# An antibody Fv against a HicA family toxin

The starting design was an antibody Fv directed at a HicA family toxin from a bacterial type II toxin-antitoxin system.

Target: MPLKPLPYREVKRRLEAAGFGEVSQKGSHVKFAKSTDEGTRTAIVPRHREITIGTLGSILRQAGISVEEFEGL

Starting design: VH: QVQLVQSGAEVKKPGASVKVSCKASGYNITDFPTHWVRQAPGQGLEWMGYIVAAEDYTEYNQKFKDRVTMTRDTSTSTVYMELSSLRSEDTAVYYCARESENPVKSHYWGQGTLVTVSS VL: DVVMTQSPLSLPVTLGQPASISCRSSQSLLNNNGSNNLHWFQQRPGQSPRRLIYKVSKRFSGVPDRFSGSGSGTDFTLKISRVEAEDVGVYYCSQSHNWIITFGGGTKVEIK

Backbone model:
């Protein structure tokens, strides 16, 4: 199932549904983090109207979330 | 397999800059953060910062933030660390390292680049 | 900033004997979920650092079971039950939080 571009607010909503929280911001970039039994995972998300498929793929790999998991959020 | 291959040793004079490269293979550098860590002779490891190549996003150790710049070239699968206004105490081996997607997996380290700063 | 303090700085050991390395953090590393983000690295002479232990006590793949870690909060210990010649090197504790890494000063293990 292919990813599609999404706005920042939708990516934020889905990361939060996965247990991530916003921890800091630097310019247009927001750091999200989740503490897990295996360690802390973080993802850097640009605050853009449209987050490209390539950037979204990187966010999911940083977060440790599969595409299938993300689409169900 | 995942490999990180760094540029060769450099000798610099005080006040100069150095730019160390870290060429990645076996993965897309936009998928994982790359860290830089240095080690002065006879000393411990010192974290310098990291880059998220997908967004050209950087965070630097406060100690270095005014002198360090981390960049990338996704077309050559390469991450760079540039340190300016070099001093003798910047003599060290500089390592790049890739974080794992899963916290329990191994980090991958480059072989290190010796930078010597002397008059 | 979290400060990581190791002791001893130098640890000469006899082959086959145990070794124990201490690491203290200036702040608790205990997360809300009960885990501690404290890790151990090994650097053999002339080599890049390699990971040894993560989250206090969990060994990375390929790390012998003679290595064990323990502790919680601010006090952590790495033990080698019987030191072998290949265990010579410098051992570092580290903490990581939001991809920001702090290392201890290192403990040099050598055979006497």
């Amino acid at each position: 199932m292919p990813l599609k571009p999404l706005p920042y607010r939708e990516v934020k909503r889905r990361l939060e549904a996965a247990g991530f929280g916003e921890v800091s911001q630097k310019g247009s970039h927001v750091k999200f983090a989740k503490s897990t039994d295996e360690g802390t995972r973080t993802a850097i998300v640009p605050r853009h109207r449209e987050i490209t498929i390539g950037t979204l793929g990187s966010i999911l790999r940083q977060a440790g979330i599969s595409v299938e998991e993300f689409e169900g959020l | 397999q995942v490999q990180l291959v760094q540029s060769g040793a450099e000798v610099k004079k005080p006040g100069a800059s150095v730019k160390v490269s870290c060429k990645a293979s076996g993965y897309n550098i936009t998928d994982f953060p790359t860290h830089w860590v240095r080690q002065a002779p006879g000393q411990g490891l010192e974290w310098m910062g990291y880059i998220v190549a997908a967004e050209d996003y950087t965070e630097y150790n406060q100690k270095f933030k005014d002198r360090v710049t981390m960049t990338r070239d996704t077309s050559t699968s390469t991450v760079y660390m540039e340190l300016s206004s070099l001093r003798s105490e910047d003599t060290a081996v500089y390592y790049c390292a890739r974080e794992s997607e899963n916290p329990v997996k191994s980090h991958y380290w480059g072989q290190g680049t010796l930078v010597t700063v002397s008059s | 900033d979290v400060v990581m303090t190791q002791s001893p700085l130098s640890l000469p050991v006899t082959l086959g004997q145990p070794a124990s390395i201490s690491c203290r953090s200036s702040q608790s590393l205990l997360n809300n979920n009960g885990s501690n983000n404290l890790h151990w690295f090994q650097q053999r002479p002339g080599q890049s650092p390699r990971r040894l232990i993560y989250k206090v006590s969990k060994r990375f793949s390929g790390v012998p079971d003679r290595f064990s870690g323990s502790g919680s909060g601010t006090d952590f210990t790495l033990k080698i039950s019987r030191v072998e010649a290949e265990d010579v090197g410098v051992y570092y504790c580290s903490q990581s939080h939001n991809w920001i890494i702090t290392f201890g000063g290192g403990t040099k293990v050598e055979i006497k």

Numbering runs sequentially along each chain. All structures and effects on binding are computational judgments from a predicted interface, not measurements.

Heavy-chain CDR-H2 lay across the target's strands, with Y57 against target K26, H29 and I44, and Y50 and E59 engaging target K31. Heavy-chain T30, D31 and E55 reached helical target residues S58, R61 and T55, respectively. The light chain met target K31 and the stretch from T36 to T42.

## CDR-H3 and its neighbours

Round 1 combined heavy-chain E101Y with light-chain I100A. One would expect this variant to bind more weakly than the starting design. The original residues only grazed target R41 and K31, respectively, and the variant had no reliable pose. Such light contacts did not explain the loss.

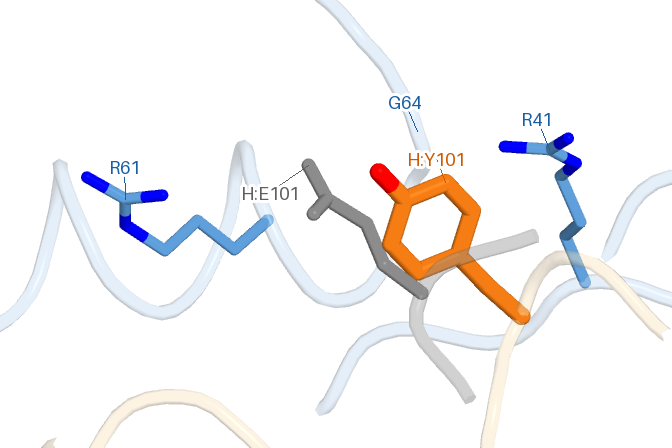
Heavy-chain E101Y overlaid on the earlier pose near target R41, R61 and G64, with the old side chain gray, the new one orange and target residues blue. Throughout, dashed lines are the polar contacts of just the one model drawn; a bond that most other predictions lack is treated as absent in the text.

Round 2 brought heavy-chain D31N, E59I and E101Q, which were predicted to hurt binding badly. No dependable pose emerged. Heavy-chain D31 and E59 had formed salt bridges with target R61 and K31. Removing three negative charges opposite basic residues may have been too much, though no single change could be blamed.

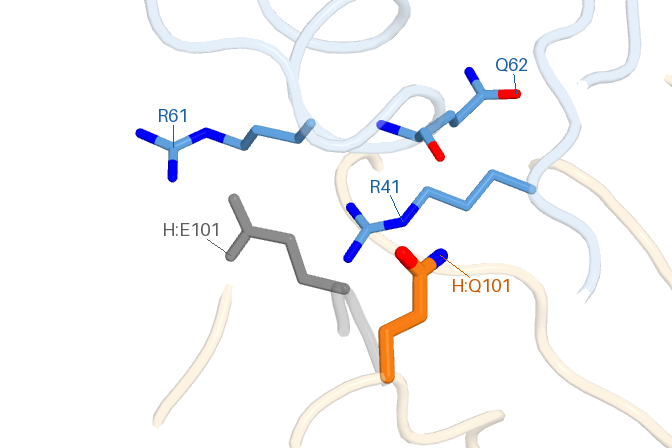
Heavy-chain E101Q overlaid on the earlier pose near target R41, R61 and Q62.

Round 3 tried heavy-chain T58E and P103Y. There was reason to expect binding about as strong as before. Heavy-chain position 58 kept its hydrogen bond to target K26, which used the backbone. The tyrosine packed against target E38, which proline had only brushed, but heavy-chain T30 lost its bond to target S58. The starting design was kept.

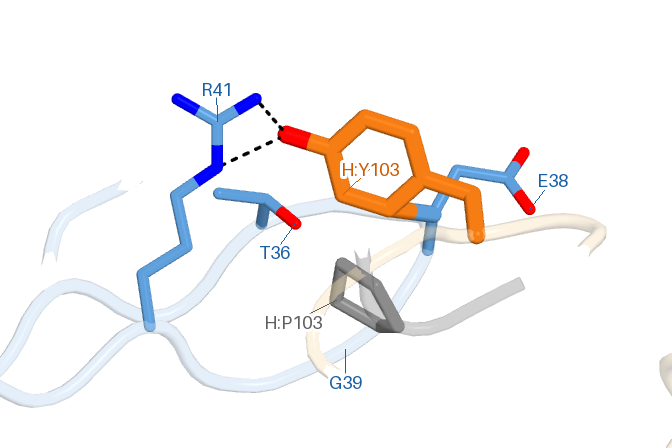
Heavy-chain P103Y with target T36, E38, G39 and R41.

## CDR-H2 and the light-chain loops

Round 4 paired heavy-chain E55F and Y57L. According to the prediction, the binder became much worse at holding the target. The glutamate had hydrogen-bonded to target H29 and T55, while the tyrosine covered target K26, H29 and I44. The variant could not be placed with confidence, perhaps because two neighbouring supports changed at once.

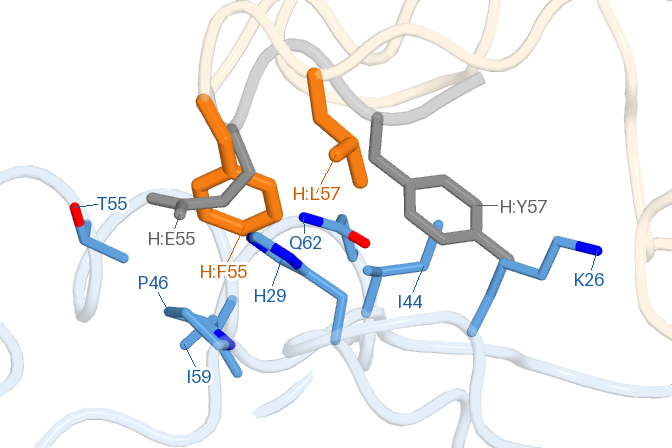
Heavy-chain E55F and Y57L with target K26, H29, I44, P46 and T55.

Round 5 introduced heavy-chain A53P and V104A with light-chain N37D. The variant was modelled as associating about as readily as the starting design, which was retained. Heavy-chain position 53 stayed clear of the target, and A104 just reached target E38. In the light chain, position 37 lost its hydrogen bond to target T40 and W99 stopped packing on target T42, while K55 gained a bond to target S35.

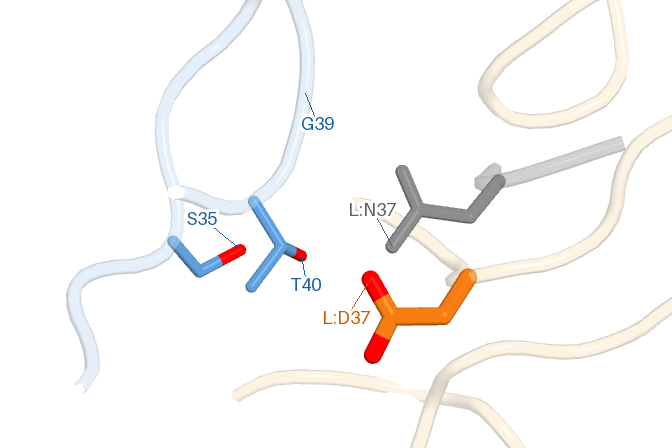
Light-chain N37D with target S35, G39 and T40.

Round 6 combined heavy-chain Y50A and T58N with light-chain N98A. One would expect a looser hold on the target. Heavy-chain Y50 and light-chain N98 had both hydrogen-bonded to target K31, and heavy-chain T58 to target K26. No firm pose remained, possibly because two alanines left target K31 poorly enclosed.

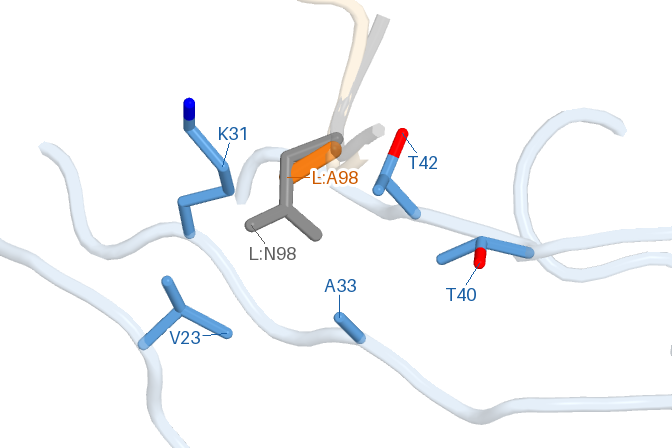
Light-chain N98A with target V23, K31, A33 and T42.

Round 7 took heavy-chain Y57M and V104G, which hurt predicted binding severely and left the pose uncertain. The valine had made no lasting contact, so suspicion fell on the tyrosine. Flexible methionine may be a poor substitute for a flat ring against target K26, H29 and I44, although glycine could also have loosened CDR-H3.

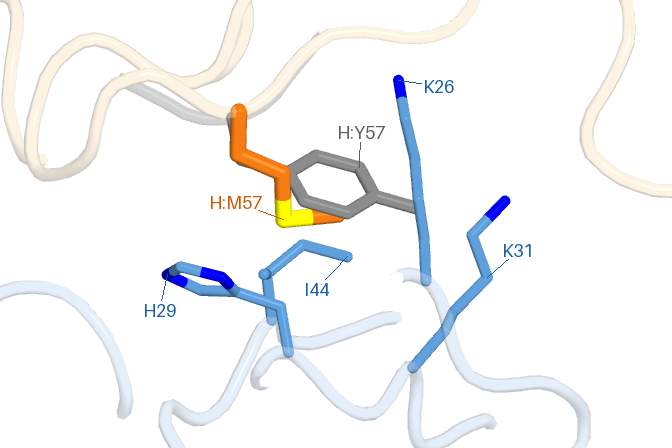
Heavy-chain Y57M overlaid on the earlier pose near target K26, H29 and I44.

Round 8 joined heavy-chain Y57G to light-chain K58R and I100L. There was reason to expect far weaker binding. The two light-chain changes were conservative and affected only glancing contacts with target D37 and K31. Losing the whole heavy-chain Y57 side chain seemed the likelier reason that no convincing pose appeared.

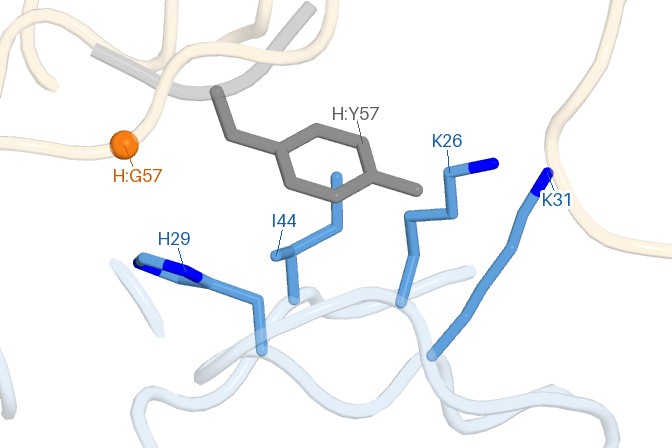
Heavy-chain Y57G with target K26, H29, K31 and I44.

Round 9 combined heavy-chain E55M with light-chain N37D and W99L. According to the prediction, the binder held the target better, and this became the best design so far. Methionine gave up the hydrogen bond to target T55 but packed on target H29 and I59, bonding to H29 through the backbone. A flexible nonpolar chain plausibly suited this partly hydrophobic pocket. Light-chain D37 kept the bond to target T40, while L99 only skimmed target T42. No change was tested alone.

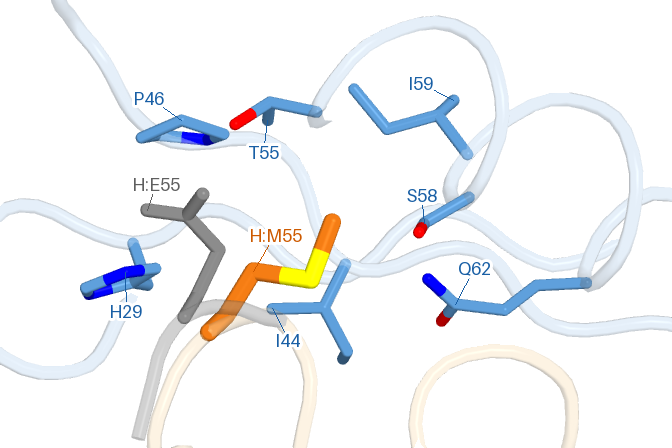
Heavy-chain E55M with target H29, I44, P46, T55 and I59.

Round 10 added heavy-chain Y50Q and M55S with light-chain K58Y. This variant was modelled as associating far less readily than the best design so far, and it lacked a trustworthy pose. Serine was probably too short to replace methionine against target H29 and I59. The heavy-chain Y50 ring was also gone, whereas light-chain K58 had scarcely touched target D37.

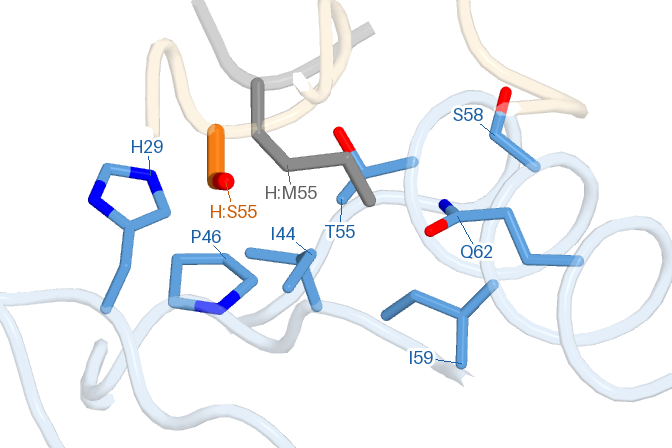
Heavy-chain M55S overlaid on the earlier pose near target H29, P46, T55 and I59.

## CDR-H1, CDR-H2 and the light-chain edge

Round 11 tried heavy-chain D31W and V104A with light-chain S96D. One would expect tighter binding than with the round 9 design, and all three were carried forward. Tryptophan gave up the salt bridge to target R61 but still packed there, as suits a broad ring beside arginine's flat charged group. Heavy-chain F32, P33 and P103 gained packing on target R61, Q62 and R41, respectively, while M55 lost it on target I59. Heavy-chain A104 made no lasting contact, and light-chain D96 grazed target T40. The wider packing may explain the gain, which belonged to the set as a whole.

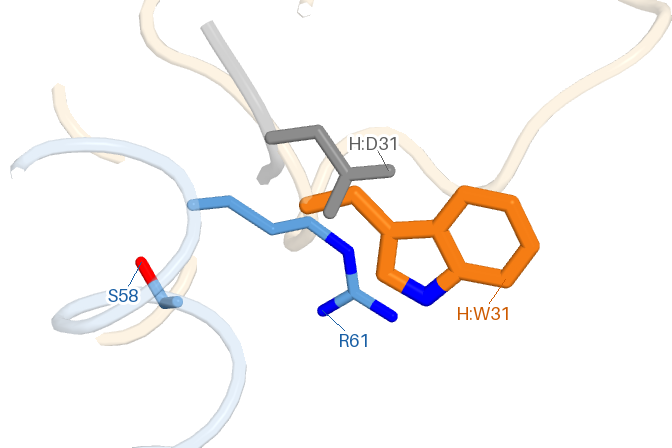
Heavy-chain D31W with target S58 and R61.

Round 12 brought heavy-chain Y50G and Y57F with light-chain Y54W, which together hurt predicted binding. Phenylalanine preserved the tyrosine's packing on target K26, H29 and I44. The light-chain tryptophan still packed on target E38 and added bonds to the backbone of target D37 and E38. Glycine removed only faint contacts with target K31, T42 and I44, so the contacts did not readily explain the decline. Heavy-chain Y50 may have supported its loop.

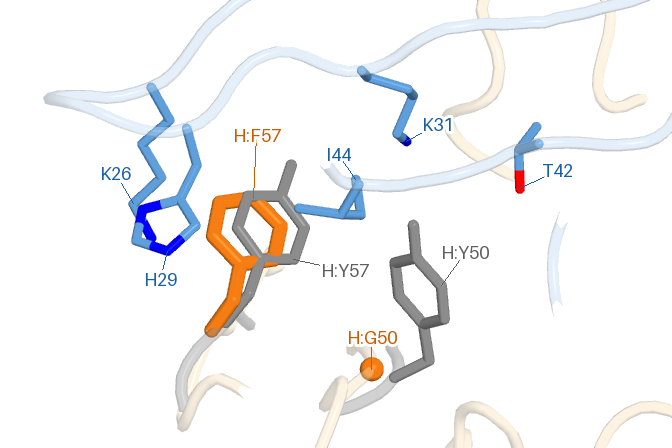
Heavy-chain Y57F and Y50G with target K26, H29, K31, T42 and I44.

Round 13 paired heavy-chain Y57Q with light-chain L99R. There was reason to expect much weaker binding, and no secure pose was found. Glutamine removed the ring from target K26, H29 and I44. Arginine put a positive charge near target K31, where leucine had by then been packing on target V23 and T42. Either could have done the damage.

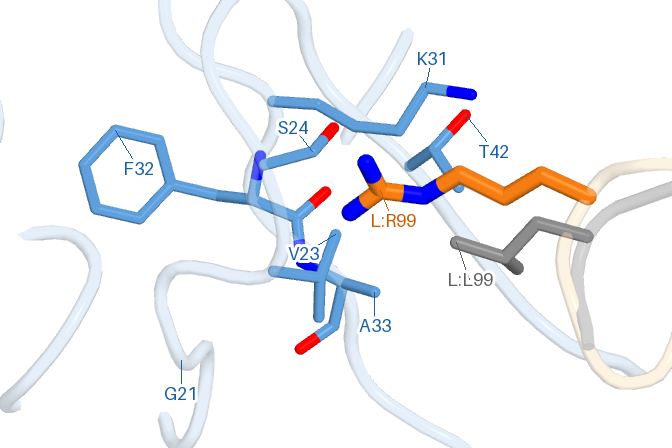
Light-chain L99R overlaid on the earlier pose near target V23, K31, A33 and T42.

Round 14 combined heavy-chain P33L and Y57V with light-chain Y54F. According to the prediction, the binder became far worse at holding the target. Heavy-chain P33 had rested against target Q62 and light-chain Y54 against target E38. The pose was again unresolved, as in every variant without an aromatic ring at heavy-chain position 57.

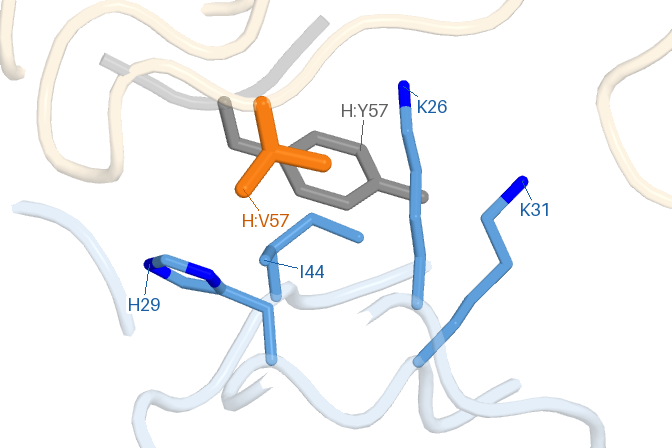
Heavy-chain Y57V overlaid on the earlier pose near target K26, H29 and I44.

## Light-chain CDR-L3

Round 15 introduced light-chain H97L and I101W. The variant was modelled as associating more readily than the round 11 design, and both changes were kept. Neither position made steady target contact before or after, suggesting an indirect effect on loop shape or chain pairing. Heavy-chain P103 and A104 gained packing on target G39 and E38, and light-chain N98 gained a backbone bond to target K31. Light-chain K55 lost its bond to target S35, and L99 its packing on target V23.

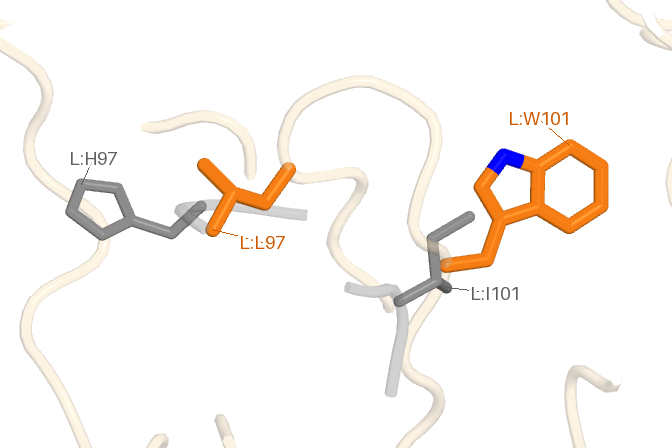
Light-chain H97L and I101W, with the old binder overlaid on the new pose and no target residue near enough to draw.

## The whole interface

The round 15 design was the best overall, with a confidently modelled interface and far stronger predicted binding than the start. It carried heavy-chain D31W, E55M and V104A, and light-chain N37D, S96D, H97L, W99L and I101W.

Final design: VH: QVQLVQSGAEVKKPGASVKVSCKASGYNITWFPTHWVRQAPGQGLEWMGYIVAAMDYTEYNQKFKDRVTMTRDTSTSTVYMELSSLRSEDTAVYYCARESENPAKSHYWGQGTLVTVSS VL: DVVMTQSPLSLPVTLGQPASISCRSSQSLLNNNGSNDLHWFQQRPGQSPRRLIYKVSKRFSGVPDRFSGSGSGTDFTLKISRVEAEDVGVYYCSQDLNLIWTFGGGTKVEIK

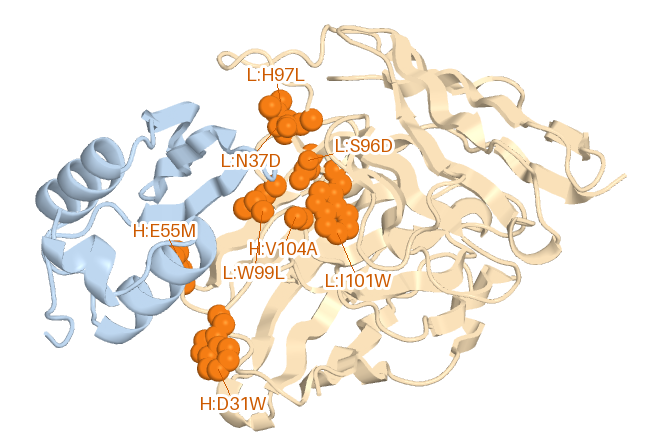
The final complex, with the target pale blue, the binder pale orange and side chains that differ from the start as orange spheres.

The predictions favored an aromatic ring at heavy-chain position 57 over target K26, H29 and I44. Beside it, they favored a long, flexible side chain at position 55, where methionine ended up against target H29, I44, P46, T55 and I59. Target R61 accepted packing from heavy-chain W31 and F32 in place of a salt bridge. Target K31 kept polar partners in heavy-chain E59 and the light-chain N98 backbone.

Around target S35 to R41, the favored design combined close CDR-H3 packing with hydrogen bonds from light-chain N31, D37, K55 and K58. Nonpolar light-chain L99 covered target T42 and I44.

Since changes always came in groups, each preference is an inference. The predictions argued most consistently against removing the ring at heavy-chain position 57. They also argued against replacing heavy-chain Y50, shortening M55 to serine, stripping several acidic residues at once, or putting arginine at light-chain position 99.